Minibinder edits against a Pasteurellaceae plasmid stabilization protein

The target is a plasmid stabilization protein from Pasteurellaceae.

Target sequence, possibly a single domain: MPKAVRLTSKARSNIQEILQNVVEFTGWASSGEKLLREFQEQFDLIGFVPKAGKAGIIAGTREVFCRSYRIVYREYDEFVEITTILHSRRKYP

Starting binder: MKSLKELFKEEAKEANKEVEELKKALKKNPEYDETTKEEIVDDFRFFMLFRALARAERRRERQRR

Predicted complex (target, then binder):
């Protein structure tokens, strides 16, 4: 059974900021829609296979990439928590 | 004339208000447990982001006329 996927308030703010930047850069809302759908697909995958992500830079986390975006998460017994989403060129941690 | 970024920020802000209203309504509802309420809210958040993008695009198109 897939684990529930939860996002922290930080991760939700990251998504909104990323979408703002993408629509500004491309000039198209459809670019934001496509990226948001791809994020959603990655979150579903993380819930289905929590151990698919590589060991994260921060101990206790795992990471997957969606395009050049790093998605950082922690696995718990009953759910997975997405904590941070950022462009891979940005400083992390 | 507002940029697409600014229109999306406005629509996302309005979407967040609607999410908070849903949370308040669910808090009063004894039908669901807390896990189910969280799932309902999270599903709604994603739907509302898609709607915010669509509404921003429609508003931008009206500005261009």

Nothing here is measured: the structures are predicted, and each outcome reflects how the modelled interface scores.

Mutant 1. E38Y + R45E comes out ahead of the starting design in the prediction and becomes the parent. On binder helix 2, Arg45 lies against the target's equally positive Arg12, and Glu45 turns that likely repulsion into a salt bridge. Tyr38 gives up Glu38's salt bridge to target Arg6 and rests against it instead. Binder Asn16 and Leu49 also pick up target Gln16. Relieving the charge clash plausibly helps, though neither edit is tested alone.

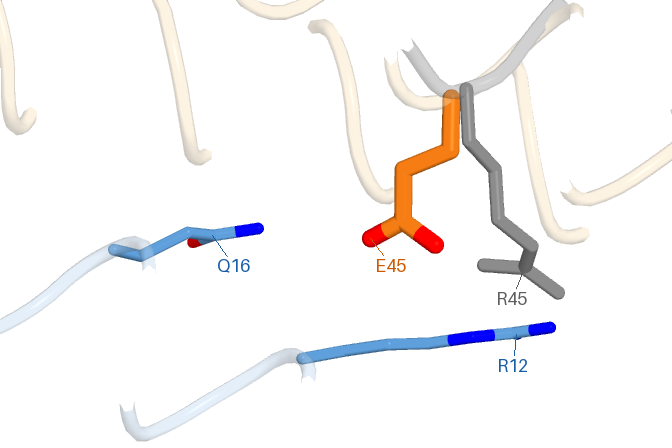
R45E with target Arg12 and Gln16, showing the old side chain in gray, the new in orange and target residues in blue. Only one of the repeated predictions is pictured each time, with dashes for its possible hydrogen bonds; the text goes by what most predictions agree on, which may be fewer bonds.

Mutant 2. E45D + F46Y + L53K is far inferior by the score, and the parent stays. The binder cannot be placed reliably, so explanations rest on the parent's helix 2 contacts. Asp45 shortens the reach to target Arg12, Tyr46 adds a hydroxyl where Phe46 meets target Leu7, Leu36, Gln40 and Phe43, and Lys53 brings charge where Leu53 covers target Gly32 and Glu33. Burying polar groups may be the cost.

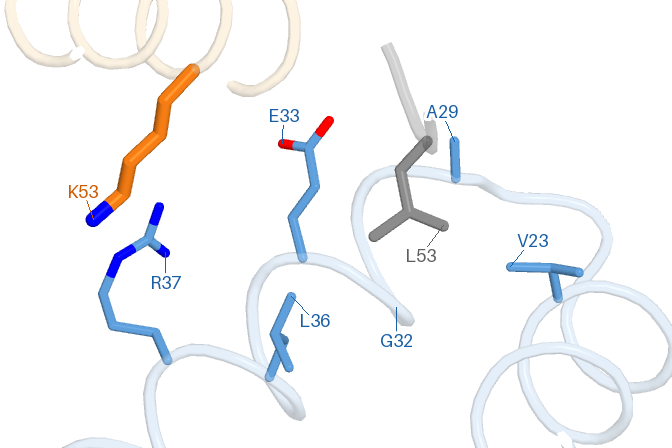
L53K overlaid on the parent's pose, with target Gly32, Glu33 and Leu36.

Mutant 3. T35S + E61R comes out about level with the parent and is not kept. On helix 2, Thr35 only grazes target Ala4 and Arg6, and Ser35 grazes Arg6. Neither Glu61 nor Arg61 makes lasting contact, which probably explains why even a charge reversal is tolerated.

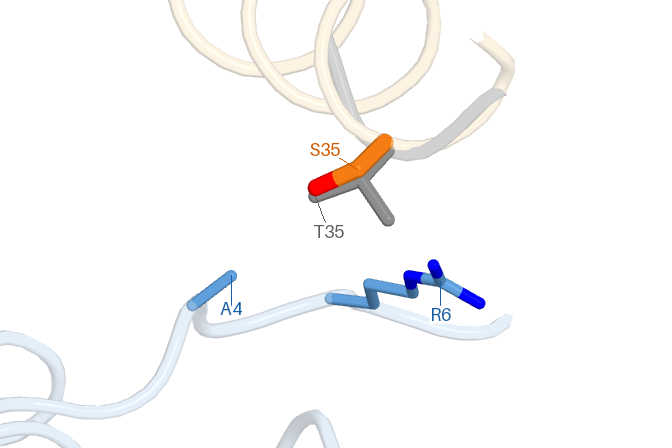
T35S beside target Ala4 and Arg6.

Mutant 4. With N16D + Y38I + L53F, the design falls far behind in the prediction. No dependable complex emerges. In the parent, Asn16 on helix 1 hydrogen-bonds to target Gln16, Tyr38 lies against target Arg6, and Leu53 sits over target Gly32 and Glu33. The added charge, the lost ring at 38 or crowding at 53 could each be responsible.

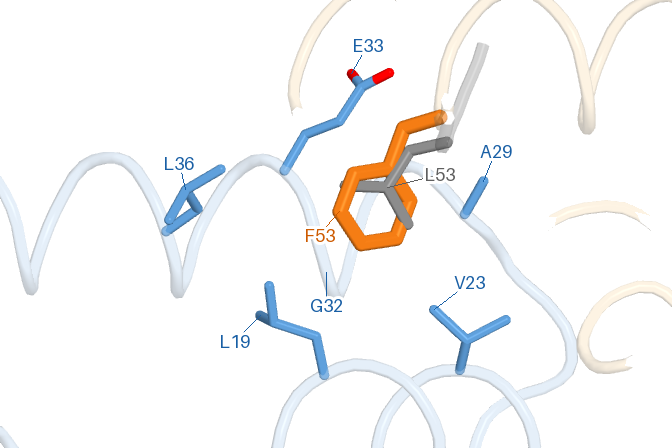
L53F near target Ala29, Gly32, Glu33 and Leu36.

Mutant 5. F46L + F50V is much inferior to the parent by the score. Binder Phe46 spans target Leu7, Leu36, Gln40 and Phe43, whereas Leu46 keeps only Phe43. Phe50 spans target Glu33, Leu36, Arg37 and Gln40, whereas Val50 keeps only Glu33. Binder Leu49 trades target Leu36 for Leu19, and binder Asp42 gains target Leu7. The smaller side chains, although hydrophobic, apparently cannot fill the space the rings occupy.

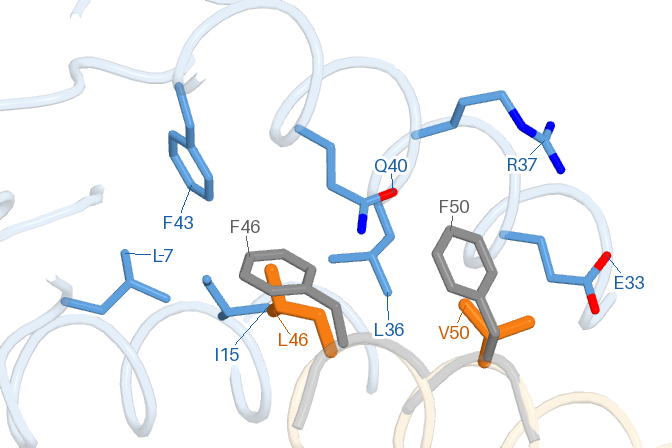
F46L + F50V facing target Leu7, Glu33, Leu36, Gln40 and Phe43.

Mutant 6. F50A + L53A + R60Y lands far behind in the prediction. The binder's position becomes uncertain. The alanines remove most of the side-chain surface that helix 2 lays along the target helix from Gly32 to Gln40, and Tyr60 replaces an arginine that hydrogen-bonds to the backbone of target Gly27. Lost packing and a lost anchor may both contribute.

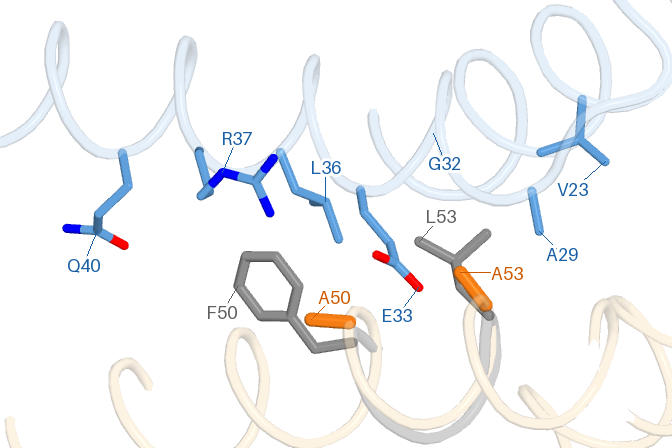
F50A + L53A opposite target Gly32, Glu33, Leu36, Arg37 and Gln40.

Mutant 7. By the score, E57M + R60E is far inferior. It yields no trustworthy binding geometry. Late in the parent's helix 2, Glu57 touches target Ala29 and Arg60 bonds to the backbone of Gly27 in a target loop. Glutamate cannot donate a hydrogen bond as arginine does, a reasonable explanation, although Met57 may share the blame.

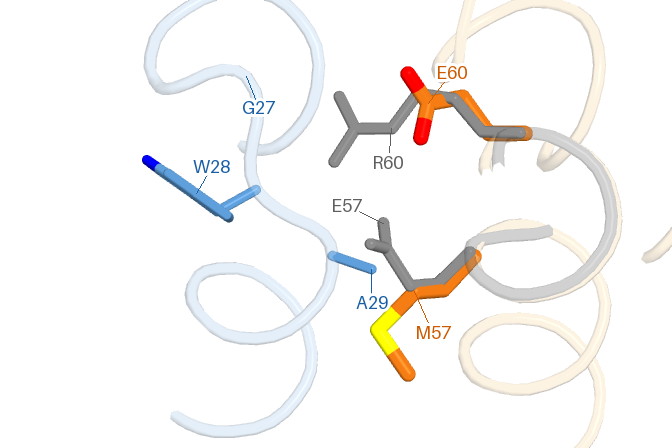
E57M + R60E by target Gly27, Trp28 and Ala29.

Mutant 8. F8Q + N16A + E39W comes out far behind the parent. The prediction does not settle on a complex. On helix 1, Gln8 removes the ring that lies against target Leu19 and Gln20, and Ala16 cannot keep the hydrogen bond to target Gln16. On helix 2, Trp39 adds bulk where Glu39 just brushes target Ala4. Their effects cannot be separated.

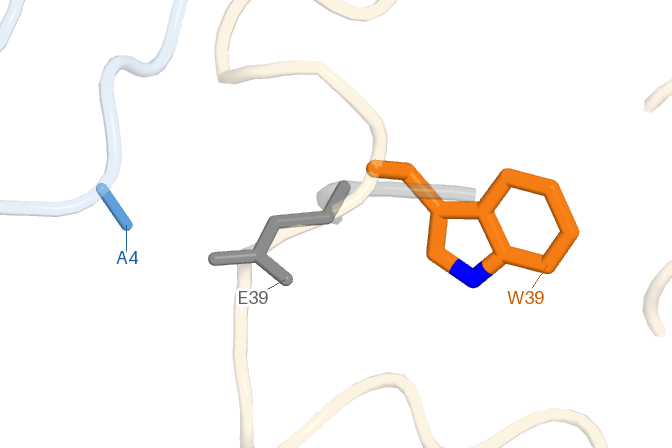
E39W overlaid on the parent's pose, next to target Ala4.

Mutant 9. Y38E + A54V proves greatly inferior by the score. Glu38 restores the original salt bridge to target Arg6 while still lying against it, and Val54, like Ala54, only skims target Glu33. Elsewhere, binder Leu49 loses target Leu36. The edited residues' contacts do not explain so large a drop; tyrosine may suit Arg6 better, or the branched valine may disturb helix 2.

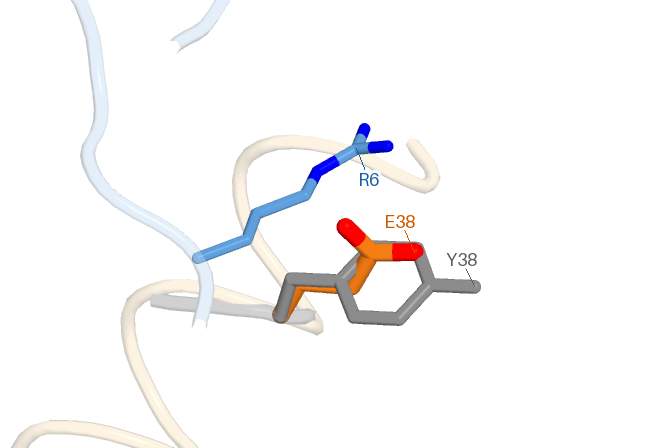
Y38E alongside target Arg6.

Mutant 10. V41I + F50Y comes out ahead in the prediction, and both edits pass into the new parent. Like Phe50, Tyr50 sets a ring against target Glu33, Leu36 and Gln40, but it adds hydrogen bonds to Gln40 and the backbone of Arg37. Ile41 lightly touches target Arg12, where Val41 has no consistent partner. Tyrosine's fit to this partly polar patch is the likelier cause, though it is not isolated.

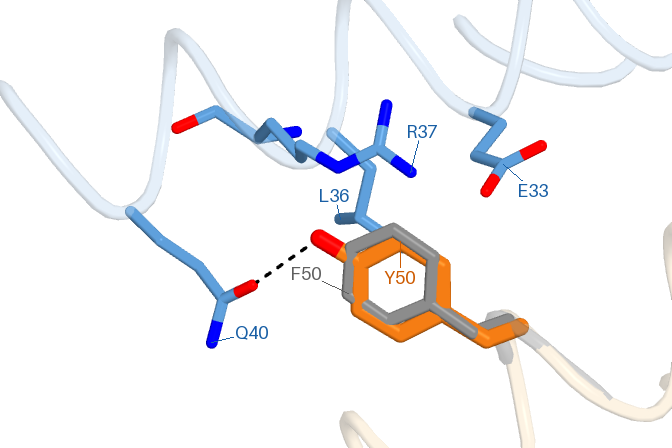
F50Y with target Glu33, Leu36, Arg37 and Gln40.

Mutant 11. F46L + L49F drops far behind the new parent. Phe49 extends Leu49's contacts with target Gln16 and Leu36 to Ile15 and Leu19, but Leu46 retains only target Gln40. Binder Asp42 also loses its salt bridge to target Arg12, and Tyr50 its packing against Gln40. As in mutant 5, Leu46 accompanies a large loss, suggesting that extra bulk nearby cannot replace Phe46.

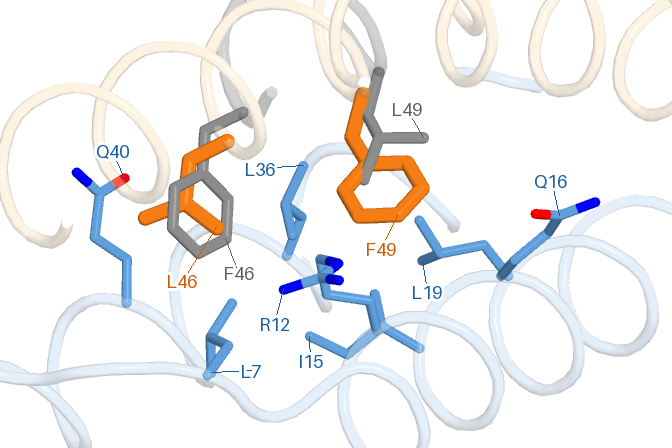
F46L + L49F among target Leu7, Ile15, Gln16, Leu19, Leu36 and Gln40.

Mutant 12. L49T + E57W is far inferior by the score. Its docking is too uncertain to show new contacts. Threonine is shorter, more polar and less suited to a helix than Leu49, so it may fail to bridge target Gln16 and Leu36. Trp57 also puts a large ring where Glu57 only grazes target Ala29.

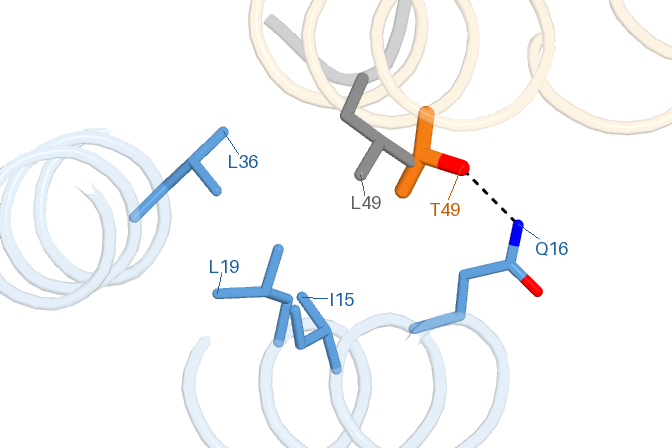
L49T facing target Ile15, Gln16, Leu19 and Leu36.

Mutant 13. The prediction puts K9Y + E57L far behind the parent. Again the binder has no reliable placement. Lys9 on helix 1 rests against target Gln20, and Glu57 lies at the edge of target Ala29. Both edits replace charged residues with more hydrophobic ones, but these modest contacts do not account for the size of the loss.

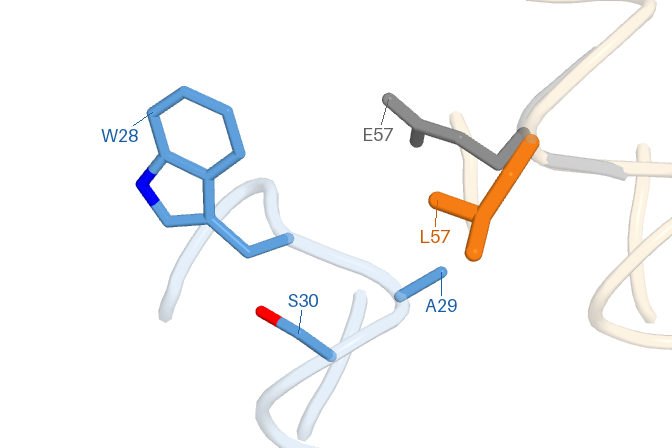
E57L overlaid on the parent's pose, near target Trp28, Ala29 and Ser30.

Mutant 14. N16T + Y50M is inferior by the score, so the parent stands. Thr16 preserves the hydrogen bond to target Gln16. Met50 contacts target Glu33, Leu36 and Arg37 but lacks tyrosine's hydrogen bonds, and binder Phe46 shifts from target Leu7 and Phe43 toward Arg37. This suggests that the ring at 50 also helps seat its neighbor.

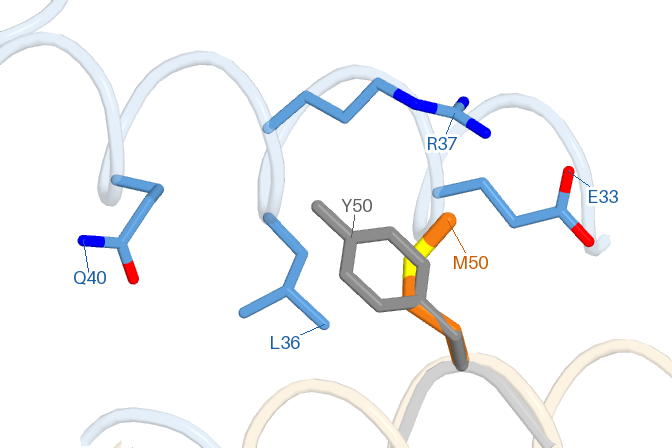
Y50M against target Glu33, Leu36, Arg37 and Gln40.

Mutant 15. E45W + F46Q + Y50A comes out far behind in the prediction. No credible arrangement of the chains results. Trp45 cannot form Glu45's salt bridge to target Arg12, and the other edits strip helix 2 of the rings that meet target Leu36 and Gln40. Given mutant 5, losing those rings is the likeliest cause.

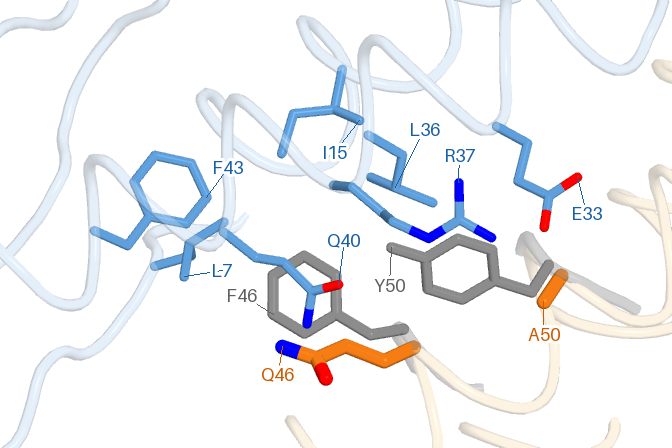
F46Q + Y50A overlaid on the parent's pose, with target Leu7, Leu36, Arg37, Gln40 and Phe43.

Mutant 16. D42E + D43S + E45F is superior by the score, and all three edits are kept. The longer Glu42 retains Asp42's salt bridge to target Arg12, adds packing against target Arg6 and Leu7, and hydrogen-bonds to the Leu7 backbone. Phe45 gives up Glu45's salt bridge but still lies against Arg12. Neither Asp43 nor Ser43 has a steady partner. A second acid at 45 thus seems unnecessary when Glu42 pairs with Arg12, though no single edit can take the credit.

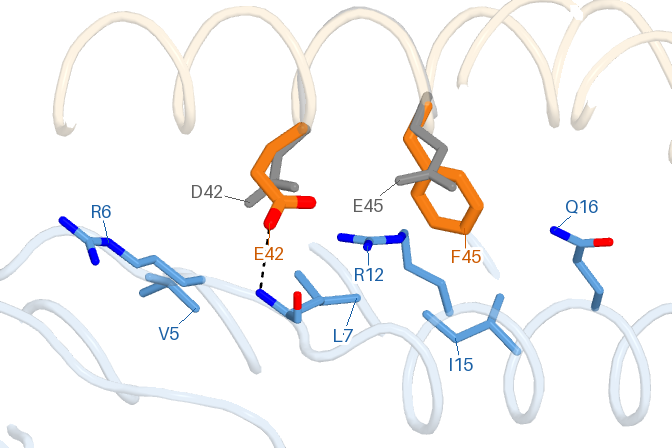
D42E + E45F with target Arg6, Leu7 and Arg12.

The best design is mutant 16, which carries E38Y + V41I + D42E + D43S + R45F + F50Y relative to the start. It comes out far ahead of the starting binder, with a confidently predicted interface.

Final binder: MKSLKELFKEEAKEANKEVEELKKALKKNPEYDETTKYEIIESFFFFMLYRALARAERRRERQRR

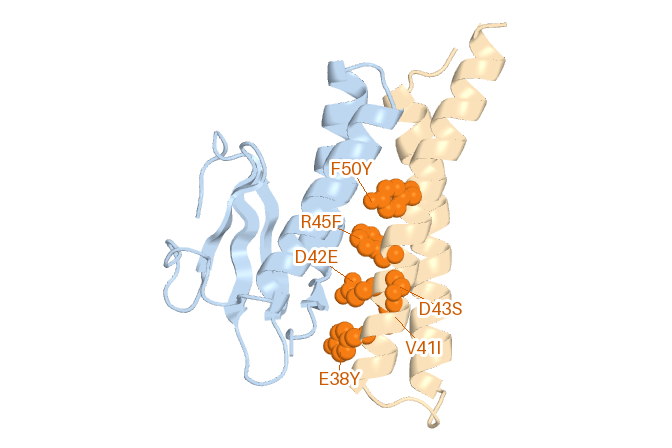
The final complex, with the target pale blue, the binder pale orange and side chains that differ from the start as orange spheres.

The predictions favor an aromatic core on binder helix 2: Phe46 against target Leu7, Leu36, Gln40 and Phe43, and Tyr50 combining ring packing with hydrogen bonds to target Gln40 and the Arg37 backbone. Binder Leu49 and Leu53 flank these rings. Around target Arg6 and Arg12, the favored set is Tyr38, an acid at 42 long enough to reach the target's Leu7 backbone, and Phe45, with glutamate at 45 also appearing in improved designs.

Binder Phe8, Lys9, Glu57, Arg60 and a hydrogen-bonding residue at 16 look worth keeping, although they change only alongside other edits. Helix 1 also sets Leu4 against target Val23, Trp28 and Ala29 and pairs Lys5 with target Glu24; neither position is tested. The predictions argue against smaller, nonaromatic side chains at 46 and 50 and, less firmly, against positive charge at 45, polar residues at 49 or 53, and hydrophobic replacements at 57.